# Side-chain substitutions in a nanobody against a KEOPS complex subunit

The target was a KEOPS complex subunit from Nitrososphaerota.

Target sequence: MGLSFEGEPIRAVLEITYDSEEEARLVASALSPDNLPLPDGLRLSMYAEERKLVLEVECRRSVHSLLNTLDDVLSMASLINKVISEVKAKINK

Starting nanobody, numbered sequentially along the chain: QVQLQESGGGLVQAGGSLRLSCAASGGTISDYAMGWFRQAPGKEREFVAASGRYLGLTYYADSVRGRFTISRDNAKNTVYLEMNSLKPEDTAVYYCAALGEFFLDYDEPESYNFWGQGTQVTVSS

The predicted pose of the binder on its target:
């Protein structure tokens, strides 16, 4: 199936909904795509829109590379969210 | 730092099945992308299968797709490679590997930080 060998990027949009706008903004800020060591041919745009974290991906690499990249981003987002929750629990005590 | 130990290798007839295990200690496999590689005599180490750390996505070399299955048991901190319909061409030392860094290719051995000692699989005709 669909490998992109023609120079046209594969595009994907992923939305993750959080319990609050603050959580979405904190994850978006902590996981800045400008500081991610992305391989050549992958570009990410990441921002918060209300309670949603929106990831926009352009991929000029294989579909497997796109999927690997998304898995890594989601893993990092999950870790960031857990840290935020732990910090909030300590502050509120 | 995670340590990996493979087991389950051995001698099997062509068409047979074998399950390899990779037990991890000193780290939790859910923090890593996990991979299986193999090396036949006189050849370079080649990618066999990988499992991503979060979504449960799996990846296979074309030569094994449909015959091999990678899986995880997080409770046992163990990764498996189920090998079915084995061929003499599958004869190799099989290595388990763990990748902790992000945004590296799962099918490149250079991406992986931690390696097991290897287990021999021999498939007779």
């Amino acid at each position: 199936m669909g490998l992109s060998f023609e120079g046209e990027p594969i595009r994907a949009v992923l939305e993750i909904t959080y319990d609050s706008e603050e959580e979405a903004r904190l994850v978006a800020s902590a996981l800045s795509p400008d500081n991610l060591p992305l391989p050549d041919g992958l570009r990410l745009s990441m921002y918060a829109e209300e309670r949603k974290l929106v990831l926009e991906v352009e991929c000029r690499r294989s579909v497997h590379s796109l999927l690997n990249t998304l898995d890594d981003v989601l893993s990092m987002a999950s870790l960031i969210n857990k840290v935020i929750s732990e910090v909030k629990a300590k502050i509120n005590k | 730092q995670v340590q990996l130990q493979e087991s389950g290798g051995g001698l099997v007839q062509a068409g047979g099945s074998l399950r390899l295990s990779c037990a991890a200690s000193g780290g939790t496999i859910s923090d890593y992308a996990m991979g299986w590689f193999r090396q036949a005599p006189g050849k370079e180490r080649e990618f066999v299968a990988a499992s991503g750390r979060y979504l449960g996505l799996t990846y296979y070399a074309d030569s094994v797709r449909g015959r091999f299955t990678i899986s995880r048991d997080n409770a046992k901190n163990t990764v498996y490679l189920e090998m079915n319909s084995l061929k003499p061409e599958d004869t190799a030392v099989y290595y388990c590997a763990a990748l902790g860094e992000f945004f590296l290719d799962y099918d490149e051995p250079e991406s992986y930080n931690f390696w097991g000692q290897g287990t021999q699989v021999t498939v007779s005709s």

All structures and outcomes described here were predicted by a model, and none was measured in an experiment.

1. The first mutant combined Y54→M and Y59→I in the binder's CDR2 with D105→N in CDR3. Y54 had packed against target L74, S75 and S78, Y59 had contacted target H64 and hydrogen-bonded to N68, and D105 had formed a salt bridge with target R61. The mutant came out behind the starting design in the prediction. M54 preserved the tyrosine's contacts, but I59 and N105 only grazed their partners, so the lost polar interactions were a plausible cause.

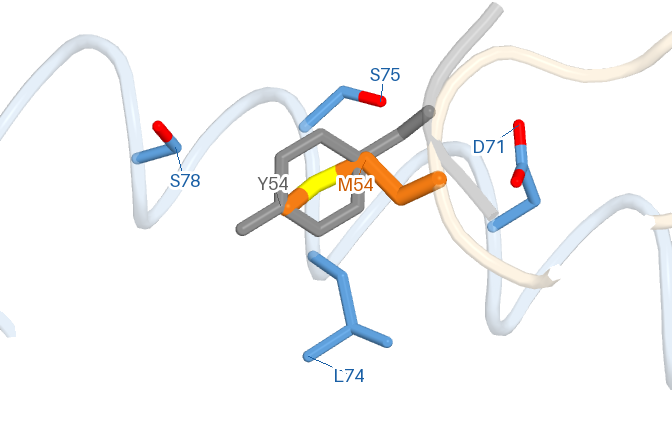
Y54→M beside target D71, L74, S75 and S78, with the old side chain gray, the new one orange and target residues blue. Only one of the repeated predictions is pictured each time, with dashes for its possible hydrogen bonds; a bond that most other predictions lack is treated as absent in the text.

2. F102→T replaced a CDR3 ring that lay against target D72 and M76. This mutant was inferior to the starting design by the score. Threonine reached both residues too, so the contacts did not explain the result.

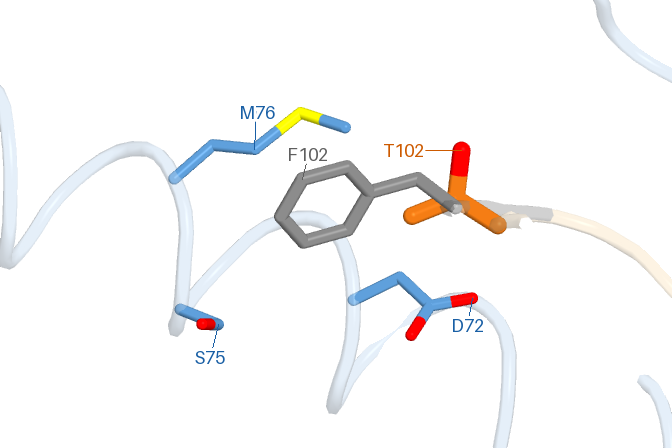
F102→T with target D72, S75 and M76.

3. L55→A shortened a CDR2 residue that packed against target D71 and L74 and hydrogen-bonded to D71 through its backbone. The substitution was computed to be unfavorable, and the model could not place the binder reliably. Leucine's nonpolar bulk may have helped seat the loop on the target helix.

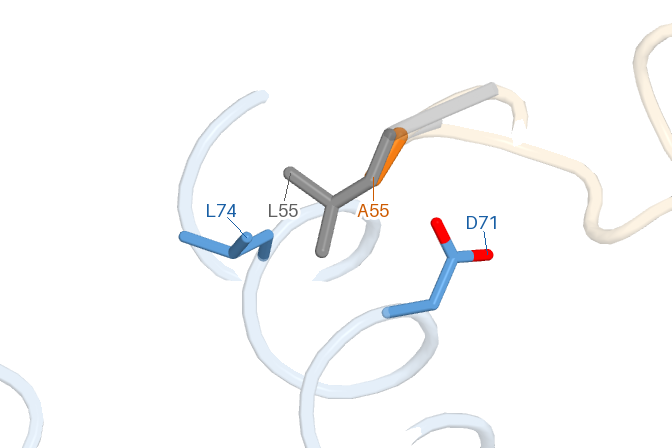
L55→A with target D71 and L74.

4. A33→T, G52→L and L104→G changed one position in each CDR. A33 had no stable target contact, while G52 and L104 only brushed target D71 and D72, respectively. The mutant was a better predicted binder and became the best design so far. L52 now packed against target N68 and D71, whereas T33 and G104 made no lasting contact, and binder D105 lost its salt bridge. Filling space at position 52 or freeing the backbone at 104 could have helped, but neither was tested alone.

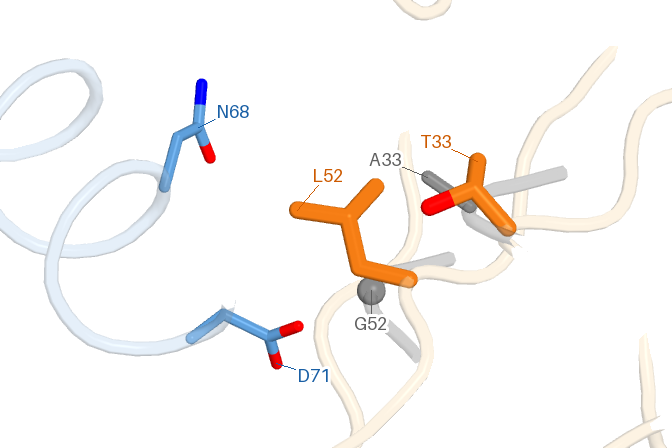
G52→L and A33→T with target N68 and D71.

5. F103→R exchanged a CDR3 ring nestled among target L36, P37, D72 and M76 for a charged side chain. By the score, it was inferior to the best design so far. The binder shifted, and R103 merely skimmed target P39. This largely nonpolar patch probably offered too little to compensate for burying a charge.

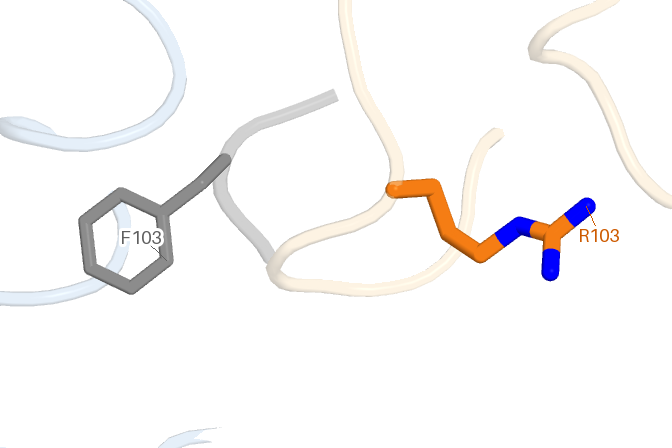
F103→R, with the old binder superimposed on the new pose.

6. L99→R altered a CDR3 position that had no consistent contact with the target. The mutant came out ahead in the prediction and was carried forward. R99 formed a salt bridge with target D72 and a hydrogen bond to N68. Nearby, the backbone of binder G104 bonded to target N68, and binder Y59 switched its hydrogen bond to the backbone of target H64. Arginine's length and positive charge apparently reached polar partners that leucine could not use.

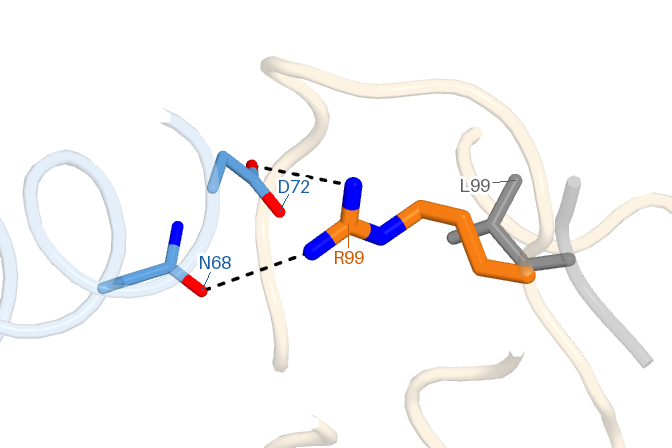
L99→R with target N68 and D72.

7. F102→H put a smaller, more polar ring where phenylalanine now contacted target D72, S75 and M76. The prediction was essentially level with the best design so far, which was kept. H102 made only marginal contact, while binder D105 and E108 gained polar interactions with target S65 and R61, respectively. Those gains may have offset the lost packing.

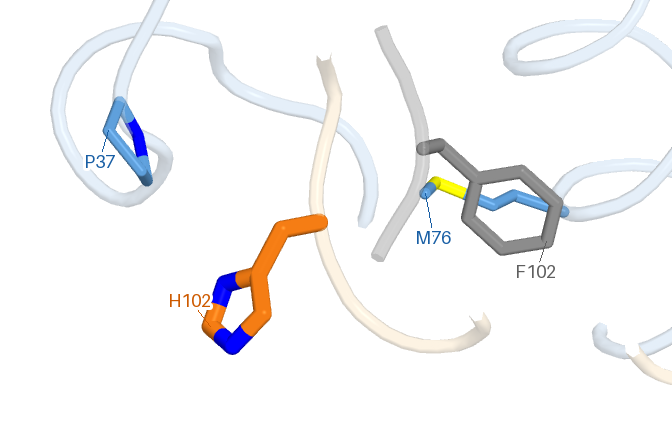
F102→H with target P37 and M76, the old binder superimposed on the new pose.

8. L52→G and L57→F came together in CDR2, where L52 packed against target N68 and D71, and L57 against target L67. The pair was computed to be neutral and was not adopted. G52 gave up most of the leucine's contact, and F57 still rested on target L67. Leucine at 52 therefore seemed dispensable, at least with phenylalanine at 57.

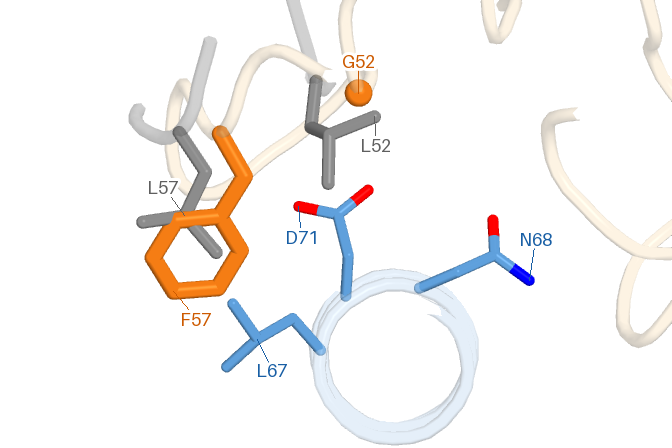
L52→G and L57→F with target L67, N68 and D71.

9. R99→Y and D105→T removed opposite charges from CDR3. R99 had bonded to target N68 and D72, while D105 only grazed target N68. The result was a poorer predicted binder. Neither new residue held a contact with the target. Loss of the arginine's interactions was the likelier cause, given mutant 6, although D105→T could have contributed.

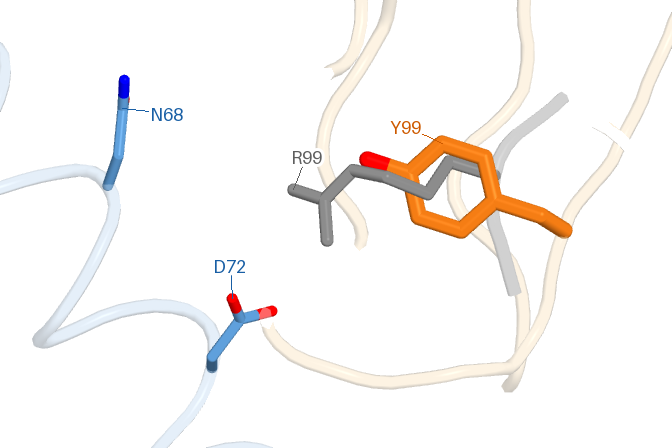
R99→Y with target N68 and D72.

10. F102→N placed a small amide at the site facing target D72, S75 and M76. The score hardly moved, and phenylalanine stayed. N102 had little contact with the target, but the backbone of binder G104 gained a hydrogen bond to target D72. As with histidine, the loop seemed able to compensate elsewhere.

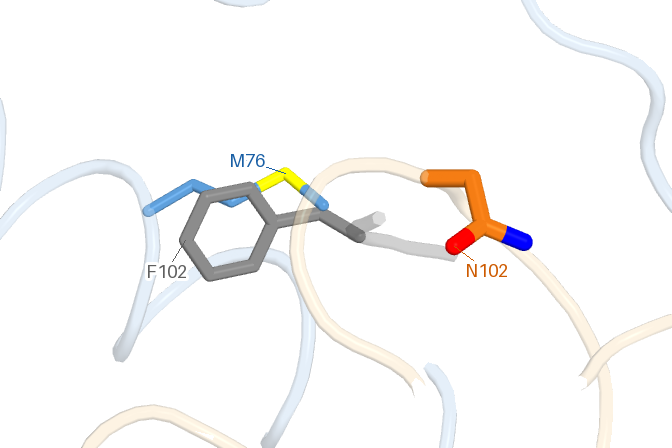
F102→N with target M76, the old binder superimposed on the new pose.

11. F102→Y added a hydroxyl to the same ring beside target D72, S75 and M76. This mutant tied with the best design so far in the prediction and was set aside. Y102 still packed against target D72 and M76, and its hydroxyl apparently found no useful partner.

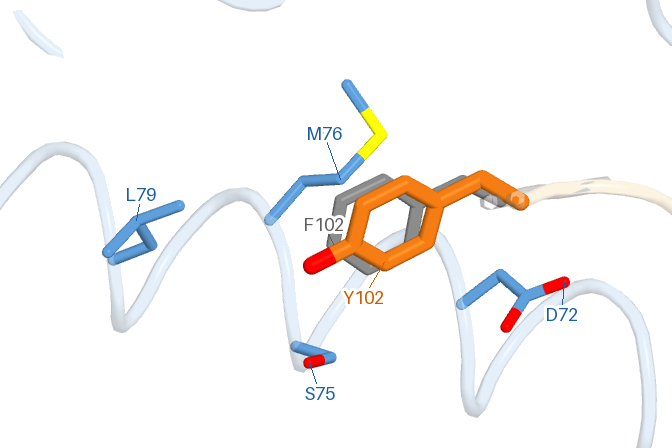
F102→Y with target D72, S75, M76 and L79.

12. L52→I moved the branch point of the side chain lying against target N68 and D71. The substitution was computed to be unfavorable. I52 retained the contact with target D71 but not N68. Glycine had also lost that contact in mutant 8 without a net cost, so branching close to the backbone may have been the real difficulty.

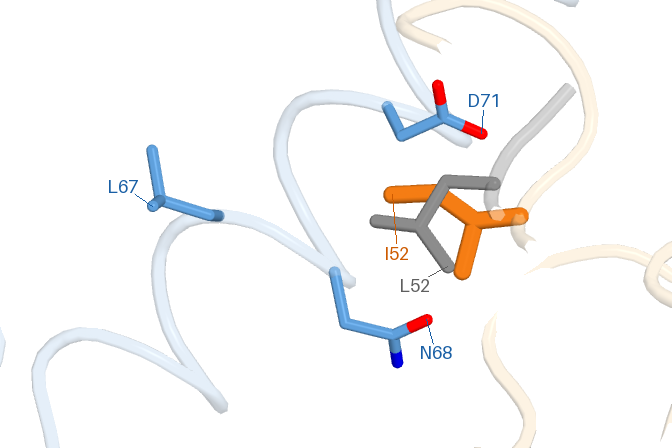
L52→I with target L67, N68 and D71.

13. G56→K in CDR2 and G104→Q in CDR3 added long side chains. G56 had lightly touched target D71, and the G104 backbone had hydrogen-bonded to target N68. The mutant was neither a better nor a poorer predicted binder, so both glycines remained. K56 found no stable partner, and Q104 kept the backbone bond, which presumably needed no particular side chain.

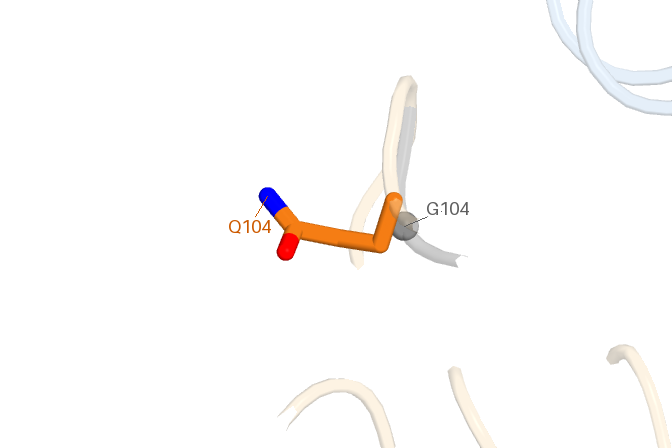
The binder substitution G104→Q.

14. R53→H and L57→F in CDR2 accompanied Y106→S in CDR3. R53 had formed a salt bridge with target D72 and packed against S75, L57 had touched target L67, and Y106 had lain against target H64 and N68. The combination fell behind in the prediction. H53 kept only a backbone bond to target D71, F57 stayed on L67, and S106 traded packing for a hydrogen bond to target N68. Reduced packing at 53 or 106 may have been responsible.

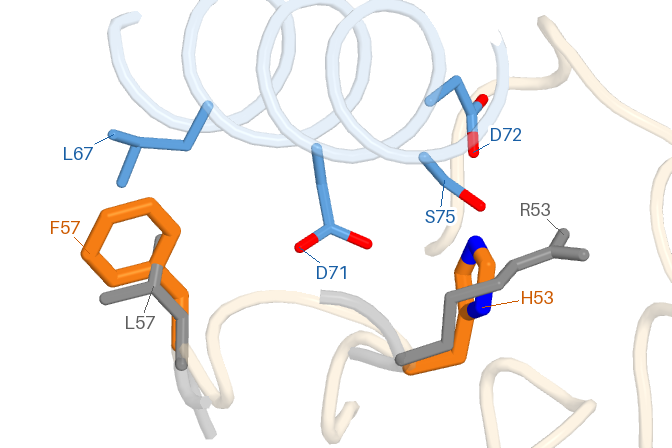
R53→H and L57→F with target L67, D71, D72 and S75.

15. R53→N was paired with F102→T. R53 had contacted target D71, D72 and S75, and F102 target D72, S75 and M76. Superior by the score, this mutant became the best design so far. N53 gave up the salt bridge but kept the backbone bond to target D71 and added a hydrogen bond to S75. T102 made little contact, while binder F103 reached target L44, and binder G104 and D105 gained hydrogen bonds to target D72 and S65, respectively. A short amide may have suited the serine, but the credit could not be divided: F102→T had been unfavorable alone, though in a different background.

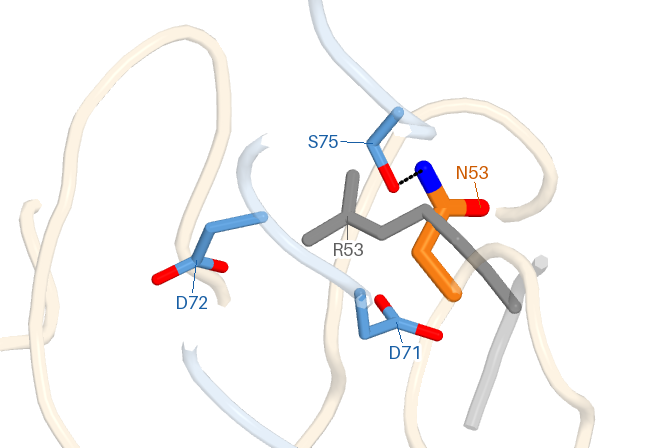
R53→N with target D71, D72 and S75.

16. D31→T removed a CDR1 charge that only brushed target K82. The substitution was computed to make little difference and was not retained. T31 just reached target L79 instead, suggesting that this position lay at the rim of the interface.

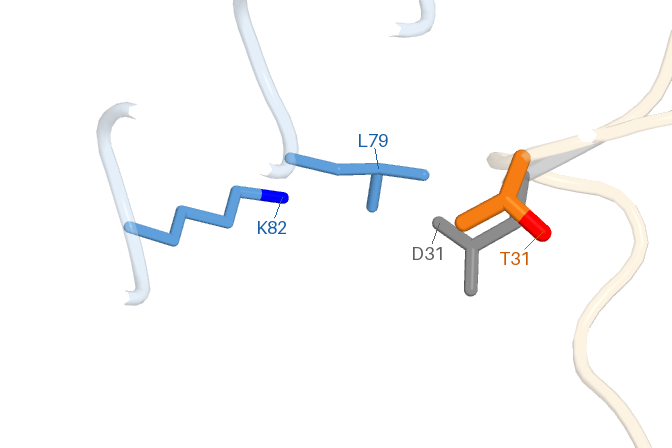
D31→T with target L79 and K82.

17. L52→Y and L57→G in CDR2 were combined with E108→D in CDR3. L52 had packed against target N68 and D71, L57 had rested on target L67, and E108 had formed a salt bridge with target R61. The mutant came out far behind in the prediction, with no reliable binding pose. Crowding by tyrosine, lost nonpolar contact at 57 and the shorter reach of aspartate were all possible causes.

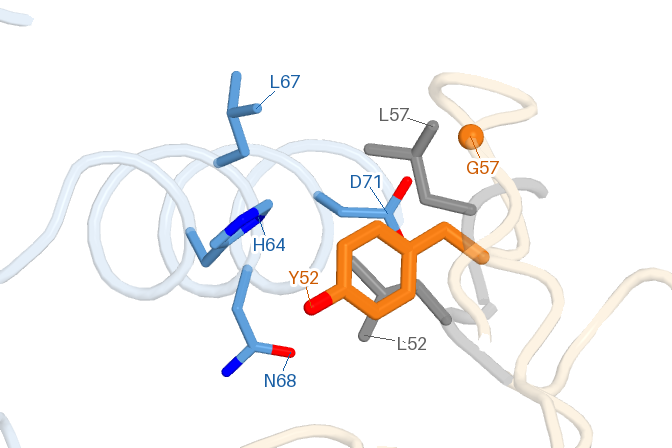
L52→Y and L57→G with target H64, L67, N68 and D71.

18. D105→E and Y106→Q changed neighboring CDR3 residues. D105 had bonded to target R61 and S65, and Y106 had packed against target H64 and N68. This was a far poorer predicted binder. E105 preserved the aspartate's interactions, whereas Q106 scarcely reached the tyrosine's partners. Together with mutant 14, this pointed to the aromatic ring at 106, although neither mutant isolated it.

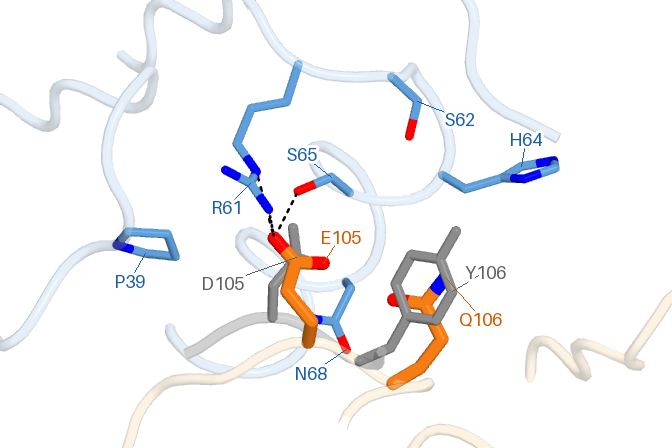
D105→E and Y106→Q with target R61, H64, S65 and N68.

The best design overall was mutant 15, which carried A33→T, G52→L, R53→N, L99→R, F102→T and L104→G. It was a far better predicted binder than the starting design, and its modelled interface was moderately confident.

Final sequence: QVQLQESGGGLVQAGGSLRLSCAASGGTISDYTMGWFRQAPGKEREFVAASLNYLGLTYYADSVRGRFTISRDNAKNTVYLEMNSLKPEDTAVYYCAARGETFGDYDEPESYNFWGQGTQVTVSS

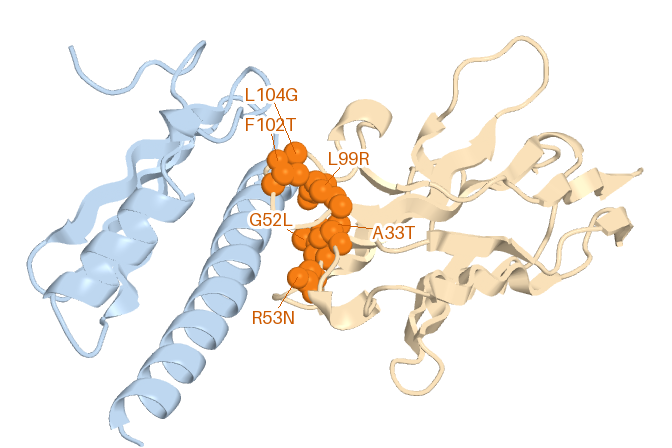
The final complex, with the target pale blue, the binder pale orange and side chains that differ from the start as orange spheres.

The predictions favored a binder that gripped the target helix from H64 to S78 with both CDR2 and CDR3. Single substitutions gave the clearest preferences: arginine at binder position 99 for target N68 and D72, phenylalanine at 103 for the nonpolar patch including target L36, L44, V73 and M76, and leucine at 55 for target D71 and L74.

Combined substitutions suggested, less firmly, asparagine at binder position 53 for target S75, tyrosines at 59 and 106 near target H64, a bulky nonpolar residue at 57 for target L67, and acidic residues at 105 and 108 for target R61. The backbones of binder residues 53 to 55 bonded to target D71, and Y54 covered target L74, S75 and S78. Binder positions 31, 56 and 104 appeared tolerant, as did 102 in the later designs. The changes to avoid, by these predictions, were arginine at 103, alanine at 55, isoleucine at 52, and probably loss of the arginine at 99 or the ring at 106.